# Varying a minibinder against a hydrogenase maturation protease

The target is a bacterial hydrogenase maturation protease. Its binding site here is a patch of helices and adjoining loops, with a mix of hydrophobic and polar side chains.

Target sequence: MIKTLILGIGSPFGDDRAGWLVVEELEQVPTIREMVAKNLLTLEVADRPGINLINWLLGDYQRIILIDMVKTNLKIPGSIYKLQANEIIGFSGMLSSHSLGVSASLALAKELGINIDNVEFWGIEGSLISPESEVSQAILTGVSQVSQKILVDPELHL

The starting design is a helical minibinder of 66 residues: MWERLRELLAHFTPAELRAVARPVVKDFRRRHGDPITDLEAAYAELVPAFQRALREKQRRELRALQ

The two are predicted to dock like this:
């Protein structure tokens, strides 16, 4: 059975909800709901999973899409990134400490011989401040953009 | 056990993590086979390696403050 995992990574604090918000937006889309009902797609959220990410990597998924907030100082807030797993590992110093768990987990998985070639990552540039405030408009824009990129991706179709 | 490893890994960049882990995992594979089927056993050998690496990293940082 061909199966895609979409995993929104985040926390309840402000812009760090970005990965969760993409999953929540996708859950409302009828074509996504149909794929989930047919067991072709699984949507999950995780609160800063750390090395528990390896458990998802060991799942029987043909494709894994990770979504998380990033803080890179390379682009303005709300900017989006699409990276393969090896590119994330080489992105040293671009991720904040709460996002470091994804990079560290993928690095460890690679050293352990666990397949990471089926992993792609969407990053959304977040702000430095307001961990207890509302999600910024910049993040909401990035969430919408990532959601659309995933929805129109021809590789998502059966 | 993986909670201890998770906490230790937070002190390292991905590059440092790979440098510490690679020789340990290479030796583990030589002794136990490839692919690795017992992740808990691998984690158990990684913990002391990262503990040693953290102590050495902290000693270097202390010397840099002299």
């Amino acid at each position: 059975m061909i199966k895609t995992l979409i995993l929104g990574i985040g926390s309840p604090f402000g812009d760090d909800r970005a990965g969760w918000l993409v999953v929540e937006e996708l859950e409302q889309v009828p074509t996504i709901r149909e794929m989930v009902a047919k067991n072709l797609l699984t949507l999950e959220v995780a609160d800063r999973p750390g090395i528990n990410l390896i458990n998802w990597l060991l799942g029987d998924y043909q494709r894994i899409i990770l979504i998380d907030m990033v803080k890179t100082n390379l682009k303005i807030p709300g900017s989006i990134y699409k990276l393969q797993a090896n590119e994330i590992i080489g992105f040293s110093g671009m991720l904040s400490s709460h996002s470091l768990g994804v990079s560290a987990s993928l690095a460890l998985a690679k050293e352990l011989g666990i397949n990471i070639d089926n992993v792609e990552f969407w990053g959304i540039e977040g702000s430095l401040i307001s961990p207890e405030s509302e999600v910024s408009q910049a993040i909401l824009t990035g969430v919408s953009q990532v959601s659309q990129k995933i929805l129109v991706d021809p590789e998502l179709h059966l | 056990m993986w909670e201890r490893l998770r906490e230790l890994l937070a002190h390292f960049t991905p590059a440092e993590l790979r440098a510490v882990a690679r020789p340990v995992v290479k030796d583990f594979r030589r002794r136990h086979g490839d692919p690795i089927t017992d992740l808990e056993a691998a984690y158990a050998e990684l913990v002391p390696a990262f503990q040693r690496a953290l102590r050495e990293k902290q000693r270097r940082e202390l010397r840099a403050l002299q």

All structures and binding outcomes here are computed, not measured in the lab. Each mutant is built on and compared with the current lead, the best design so far.

## 1. L17I

Leu17, in the binder's second helix, rests against the target's Ala104, Ala107 and Leu108. The predicted verdict on L17I: binding is greatly improved, making this the current lead.

Ile17 keeps Ala104 and Leu108 but loses Ala107, while binder Arg18 picks up target Lys110. Isoleucine branches closer to the backbone and may fit this hydrophobic patch better, though the contacts hardly explain so large a gain.

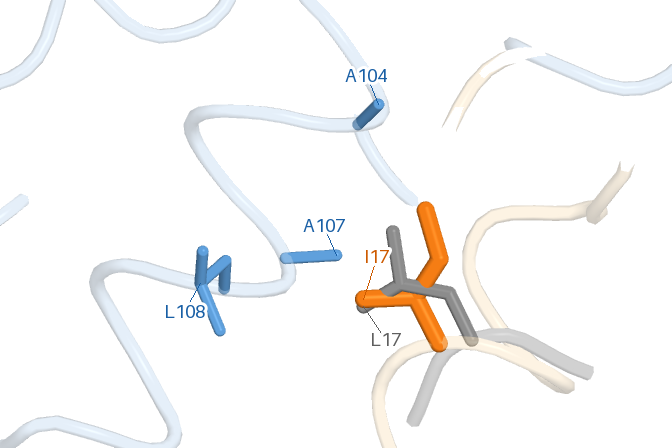
L17I beside target Ala104, Ala107 and Leu108, with the old side chain gray, the new one orange and target residues blue. In every panel, a dashed line is a polar contact in that particular model; the description keeps to bonds found in a majority of the models.

## 2. R22M

Further along that helix, binder Arg22 forms a salt bridge with target Glu111. The sequence containing R22M is predicted to bind far more loosely.

The mutant cannot be placed reliably on the target. Methionine is long but uncharged, so the missing salt bridge is the likely cause.

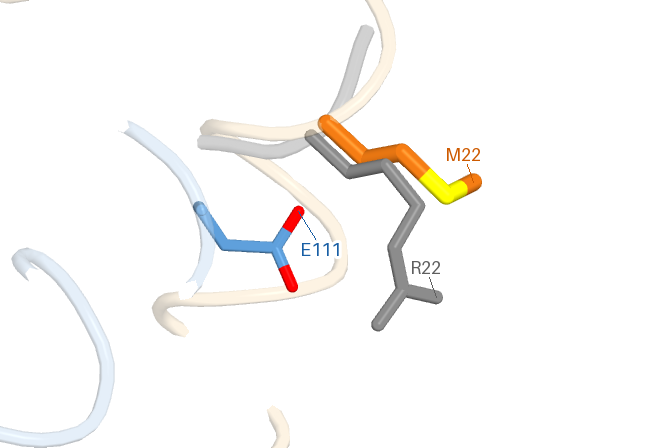
R22M beside target Glu111.

## 3. P14L

Pro14, near the start of the binder's second helix, touches target Ser92 and Ser103. With P14L, the binder is expected to hold the target much more loosely.

No dependable complex emerges. Proline is compact and suits the start of a helix, and leucine may forfeit both advantages.

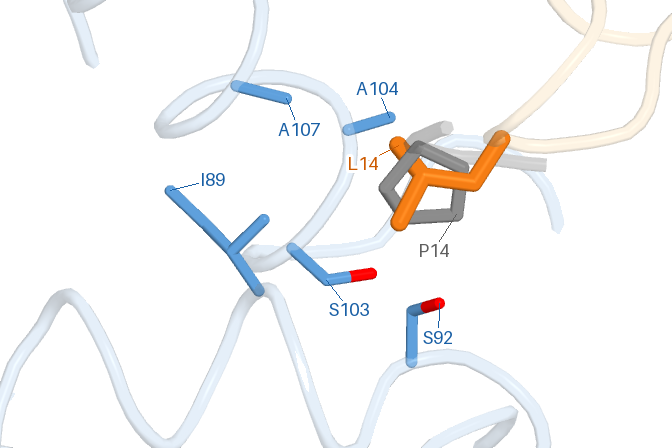
P14L with target Ile89, Ser92, Ser103, Ala104 and Ala107.

## 4. P14W

Tryptophan now replaces the same proline beside target Ser92 and Ser103. The computed verdict on P14W: binding is much worse.

The binder's position is again uncertain. As with leucine, extra bulk or lost backbone rigidity could be responsible.

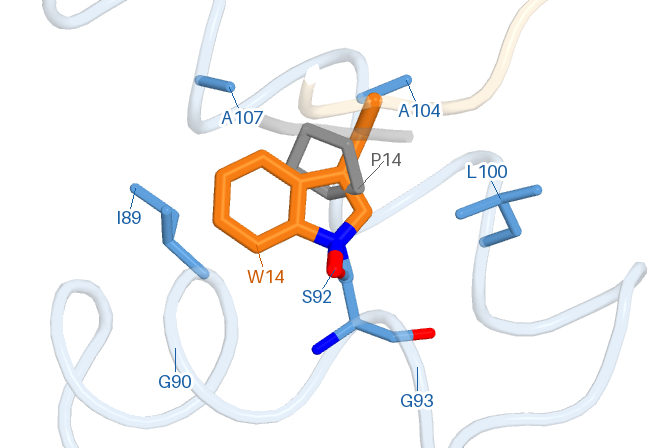
P14W among target residues including Ile89, Ser92, Leu100 and Ala104.

## 5. R29I

Arg29, late in the binder's second helix, hydrogen-bonds to the target backbone at Glu111 and Leu112. The sequence carrying R29I has far weaker predicted binding.

There is no trustworthy arrangement to inspect, but isoleucine's short hydrocarbon side chain cannot make those bonds, which may account for the drop.

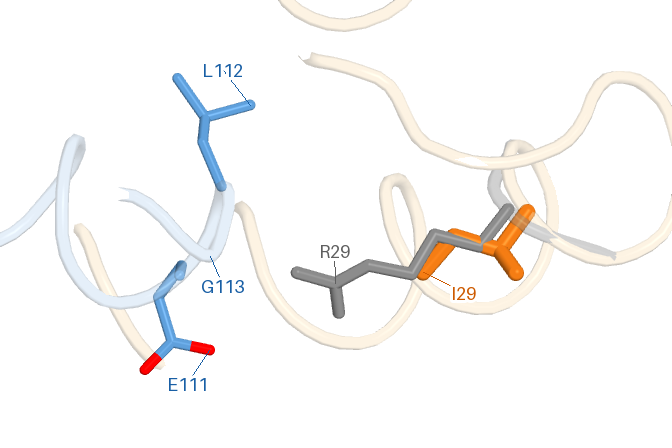
R29I with target Glu111, Leu112 and Gly113.

## 6. W2R+R18S

Trp2, in the binder's first helix, grazes target Ile51 and Asn52. Binder Arg18 touches target Ala107, Lys110 and Glu111, forming a salt bridge with the last. With W2R+R18S, the binder is predicted to bind more tightly and becomes the current lead.

Arg2 settles against Ile51, and Ser18 touches only Glu111. A salt bridge is gone, but so is a likely repulsion between Arg18 and the positive Lys110. Either change, or both, could supply the gain.

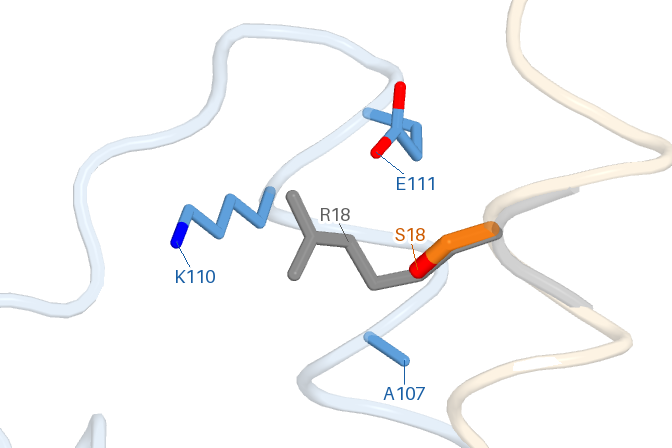
R18S with target Ala107, Lys110 and Glu111.

## 7. I17Y

Binder Ile17 sits against target Ala104 and Leu108. For I17Y, the modelled verdict is sharply worsened binding.

The prediction yields no clear docking. Tyrosine's ring and polar hydroxyl are probably too much for a small hydrophobic patch that distinguishes even leucine from isoleucine.

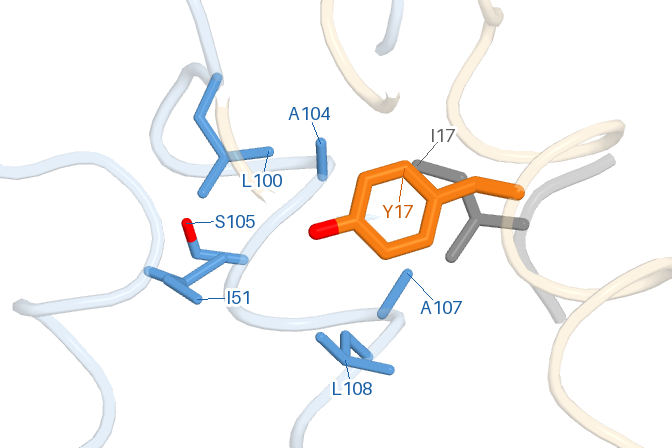
I17Y among target residues including Ile51, Ala104, Ala107 and Leu108.

## 8. S18L+R22S

Binder Ser18 and Arg22 both meet target Glu111, the arginine through a salt bridge. The sequence containing S18L+R22S is expected to bind far more loosely.

Leu18 touches target Ala107 and Glu111, and Ser22 hydrogen-bonds to Glu111. Contacts shift elsewhere too: binder Glu3 gains a hydrogen bond to target Asn52, while binder Ile17 and Tyr43 lose target Leu108 and Ile51, respectively. The lost charge pair is a plausible cause, but the two changes cannot be separated here.

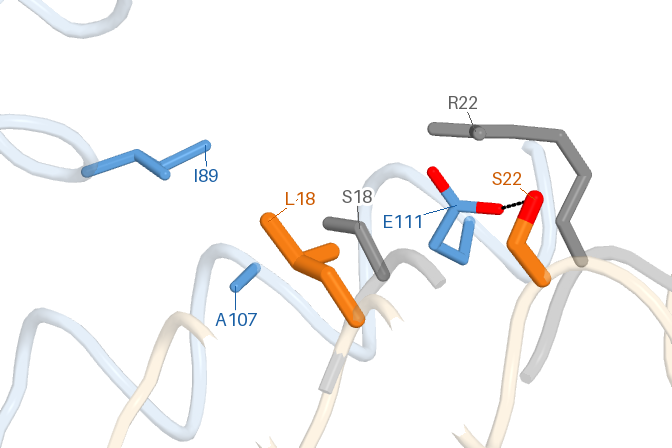
S18L+R22S with target Ile89, Ala107 and Glu111.

## 9. S18N

Binder Ser18, which leans on target Glu111, now changes alone. With S18N, the binder has a much looser predicted hold.

Its placement is too uncertain for contacts to explain why. Size alone seems insufficient, since an earlier lead carried the larger arginine here. Asparagine's poor suitability for helices may contribute.

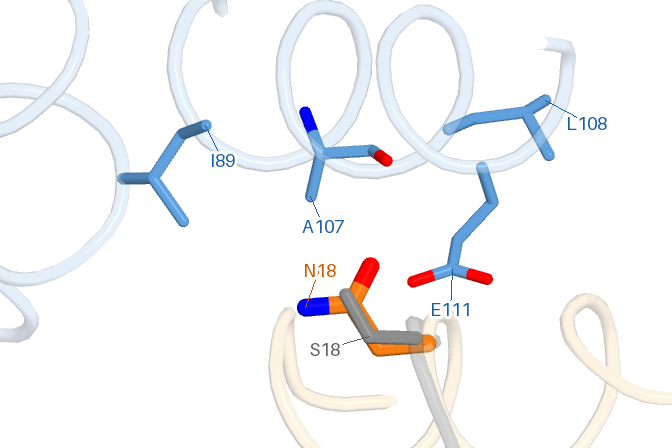
S18N with target Ile89, Ala107, Leu108 and Glu111.

## 10. R22P

Proline takes the place of binder Arg22, the salt-bridge partner of target Glu111. The predicted verdict on R22P: binding is far worse.

Pro22 still touches Glu111, but without a charge. Despite new contacts from the first helix, binder Ser18 loses Glu111 and binder Ile36 loses target Leu112. The missing bridge probably matters, and proline may also distort the helix.

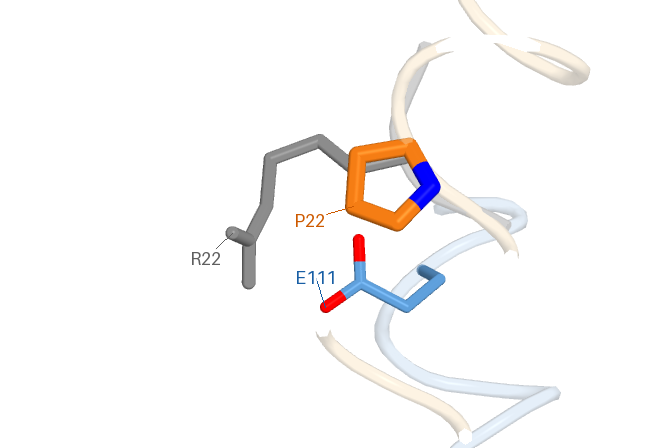
R22P beside target Glu111.

## 11. R2K

Binder Arg2 lies against target Ile51. The sequence containing R2K is predicted to bind about as tightly as the current lead, which keeps Arg2.

Lys2 retains Ile51 and adds a hydrogen bond to target Asn52. Both side chains offer a hydrocarbon stem and a positive tip, which likely makes them interchangeable here.

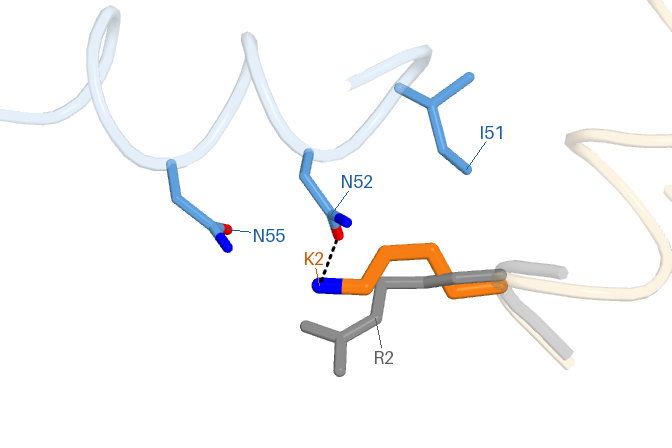
R2K with target Ile51, Asn52 and Asn55.

## 12. L39M

Leu39, in the binder's third helix, brushes target Ile54, Leu58, Leu112 and Ile114. With L39M, the binder is expected to bind much like the current lead, so Leu39 stays.

Met39 rests on Leu58 and Ile114. This loosely contacted hydrophobic patch seems to accept either side chain.

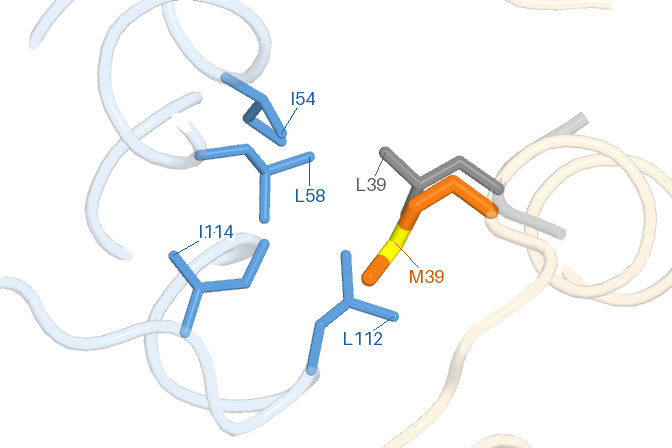
L39M with target Ile54, Leu58, Leu112 and Ile114.

## 13. R22V

Binder Arg22, paired with target Glu111, becomes valine. The computed verdict on R22V: binding is greatly weakened.

Val22 scarcely reaches Glu111, though binder Ser18 gains a hydrogen bond to it. That neutral bond apparently cannot replace the salt bridge.

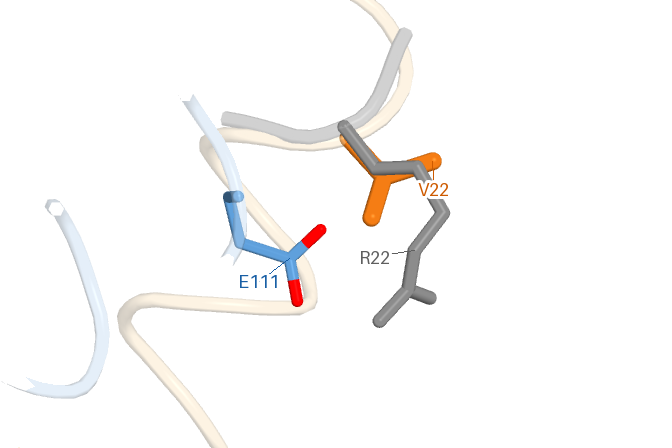
R22V beside target Glu111.

## 14. R22K

Lysine is next to replace binder Arg22 opposite target Glu111. The sequence carrying R22K has essentially unchanged predicted binding, and the current lead stands.

Lys22 preserves both the contact and the salt bridge. Set against the uncharged replacements, this suggests the position needs a positive charge on a long side chain.

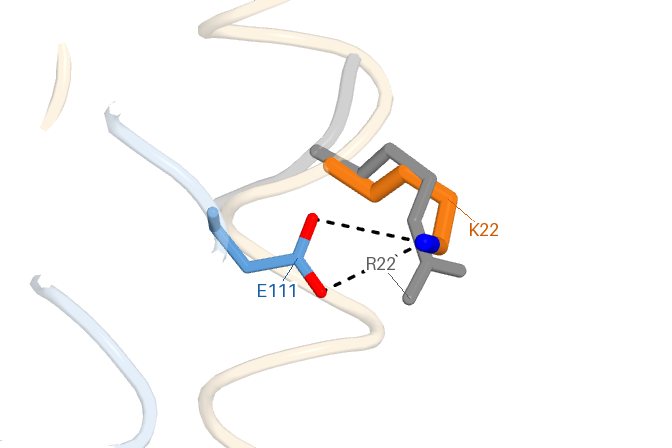
R22K beside target Glu111.

## 15. R29K+L39Y

Binder Arg29 hydrogen-bonds to the backbone of target Glu111 and Leu112, while binder Leu39 skims the hydrophobic patch around target Leu58. With R29K+L39Y, modelled binding roughly matches the current lead, and neither change is kept.

Lys29 makes only light contact with target Glu111, Leu112 and Gly113, while Tyr39 lies against target Leu58, Leu112 and Ile114. Both changes may be neutral, or closer packing may offset the lost hydrogen bonds.

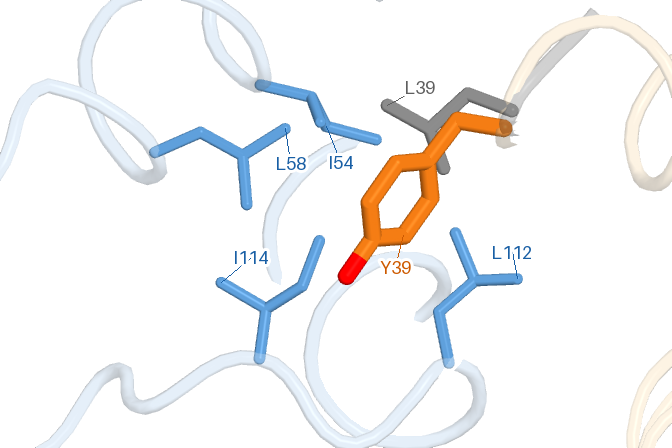
L39Y with target Ile54, Leu58, Leu112 and Ile114.

## 16. R6D

Arg6, in the binder's first helix, hydrogen-bonds to the backbone of target Arg48. The predicted verdict on R6D: binding is improved, and this mutant becomes the current lead.

Asp6 nestles against target Gly50 and Ile51 and hydrogen-bonds to the Ile51 backbone. Backbone NH groups at the start of a helix are natural partners for aspartate, which may explain the gain. Removing a positive charge near Arg48 could also help.

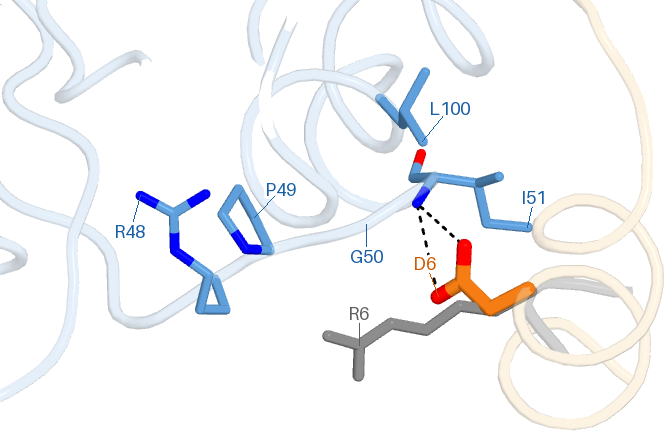
R6D with target Arg48, Pro49, Gly50, Ile51 and Leu100.

## What this target wants from a binder

The best design carries W2R+R6D+L17I+R18S and is predicted to bind far better than the start, with a confidently modelled interface.

Final sequence: MRERLDELLAHFTPAEISAVARPVVKDFRRRHGDPITDLEAAYAELVPAFQRALREKQRRELRALQ

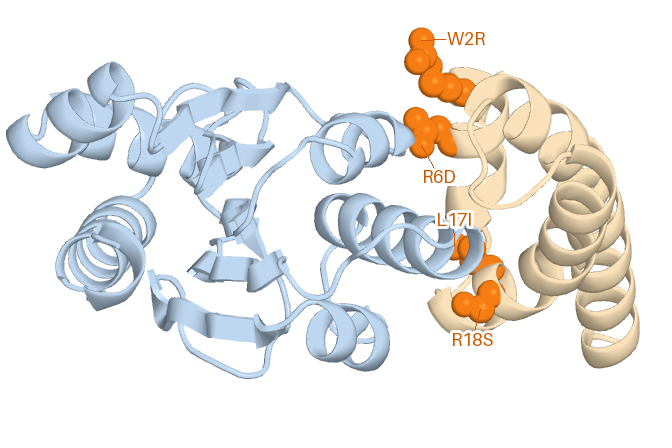
The final complex, with the target pale blue, the binder pale orange and side chains that differ from the start as orange spheres.

The binder's second helix carries much of the interface. The predictions favor proline at position 14, isoleucine at 17 against target Ala104 and Leu108, and arginine or lysine at 22 to pair with target Glu111. They prefer serine to asparagine at 18. At 29, arginine reaches the target backbone, and lysine is tolerated at least alongside L39Y.

On the first helix, they favor aspartate at 6 for the backbone of target Ile51, and accept arginine or lysine at 2. Binder Leu5 and Tyr43 also cover Ile51, and binder Val25 and Ile36 cover target Leu112, though these positions go untested. Position 39 appears to accept several large hydrophobic side chains.

The predictions argue against bulky replacements at binder position 14, tyrosine at 17, asparagine at 18, isoleucine at 29 and, most consistently, losing the positive charge at 22.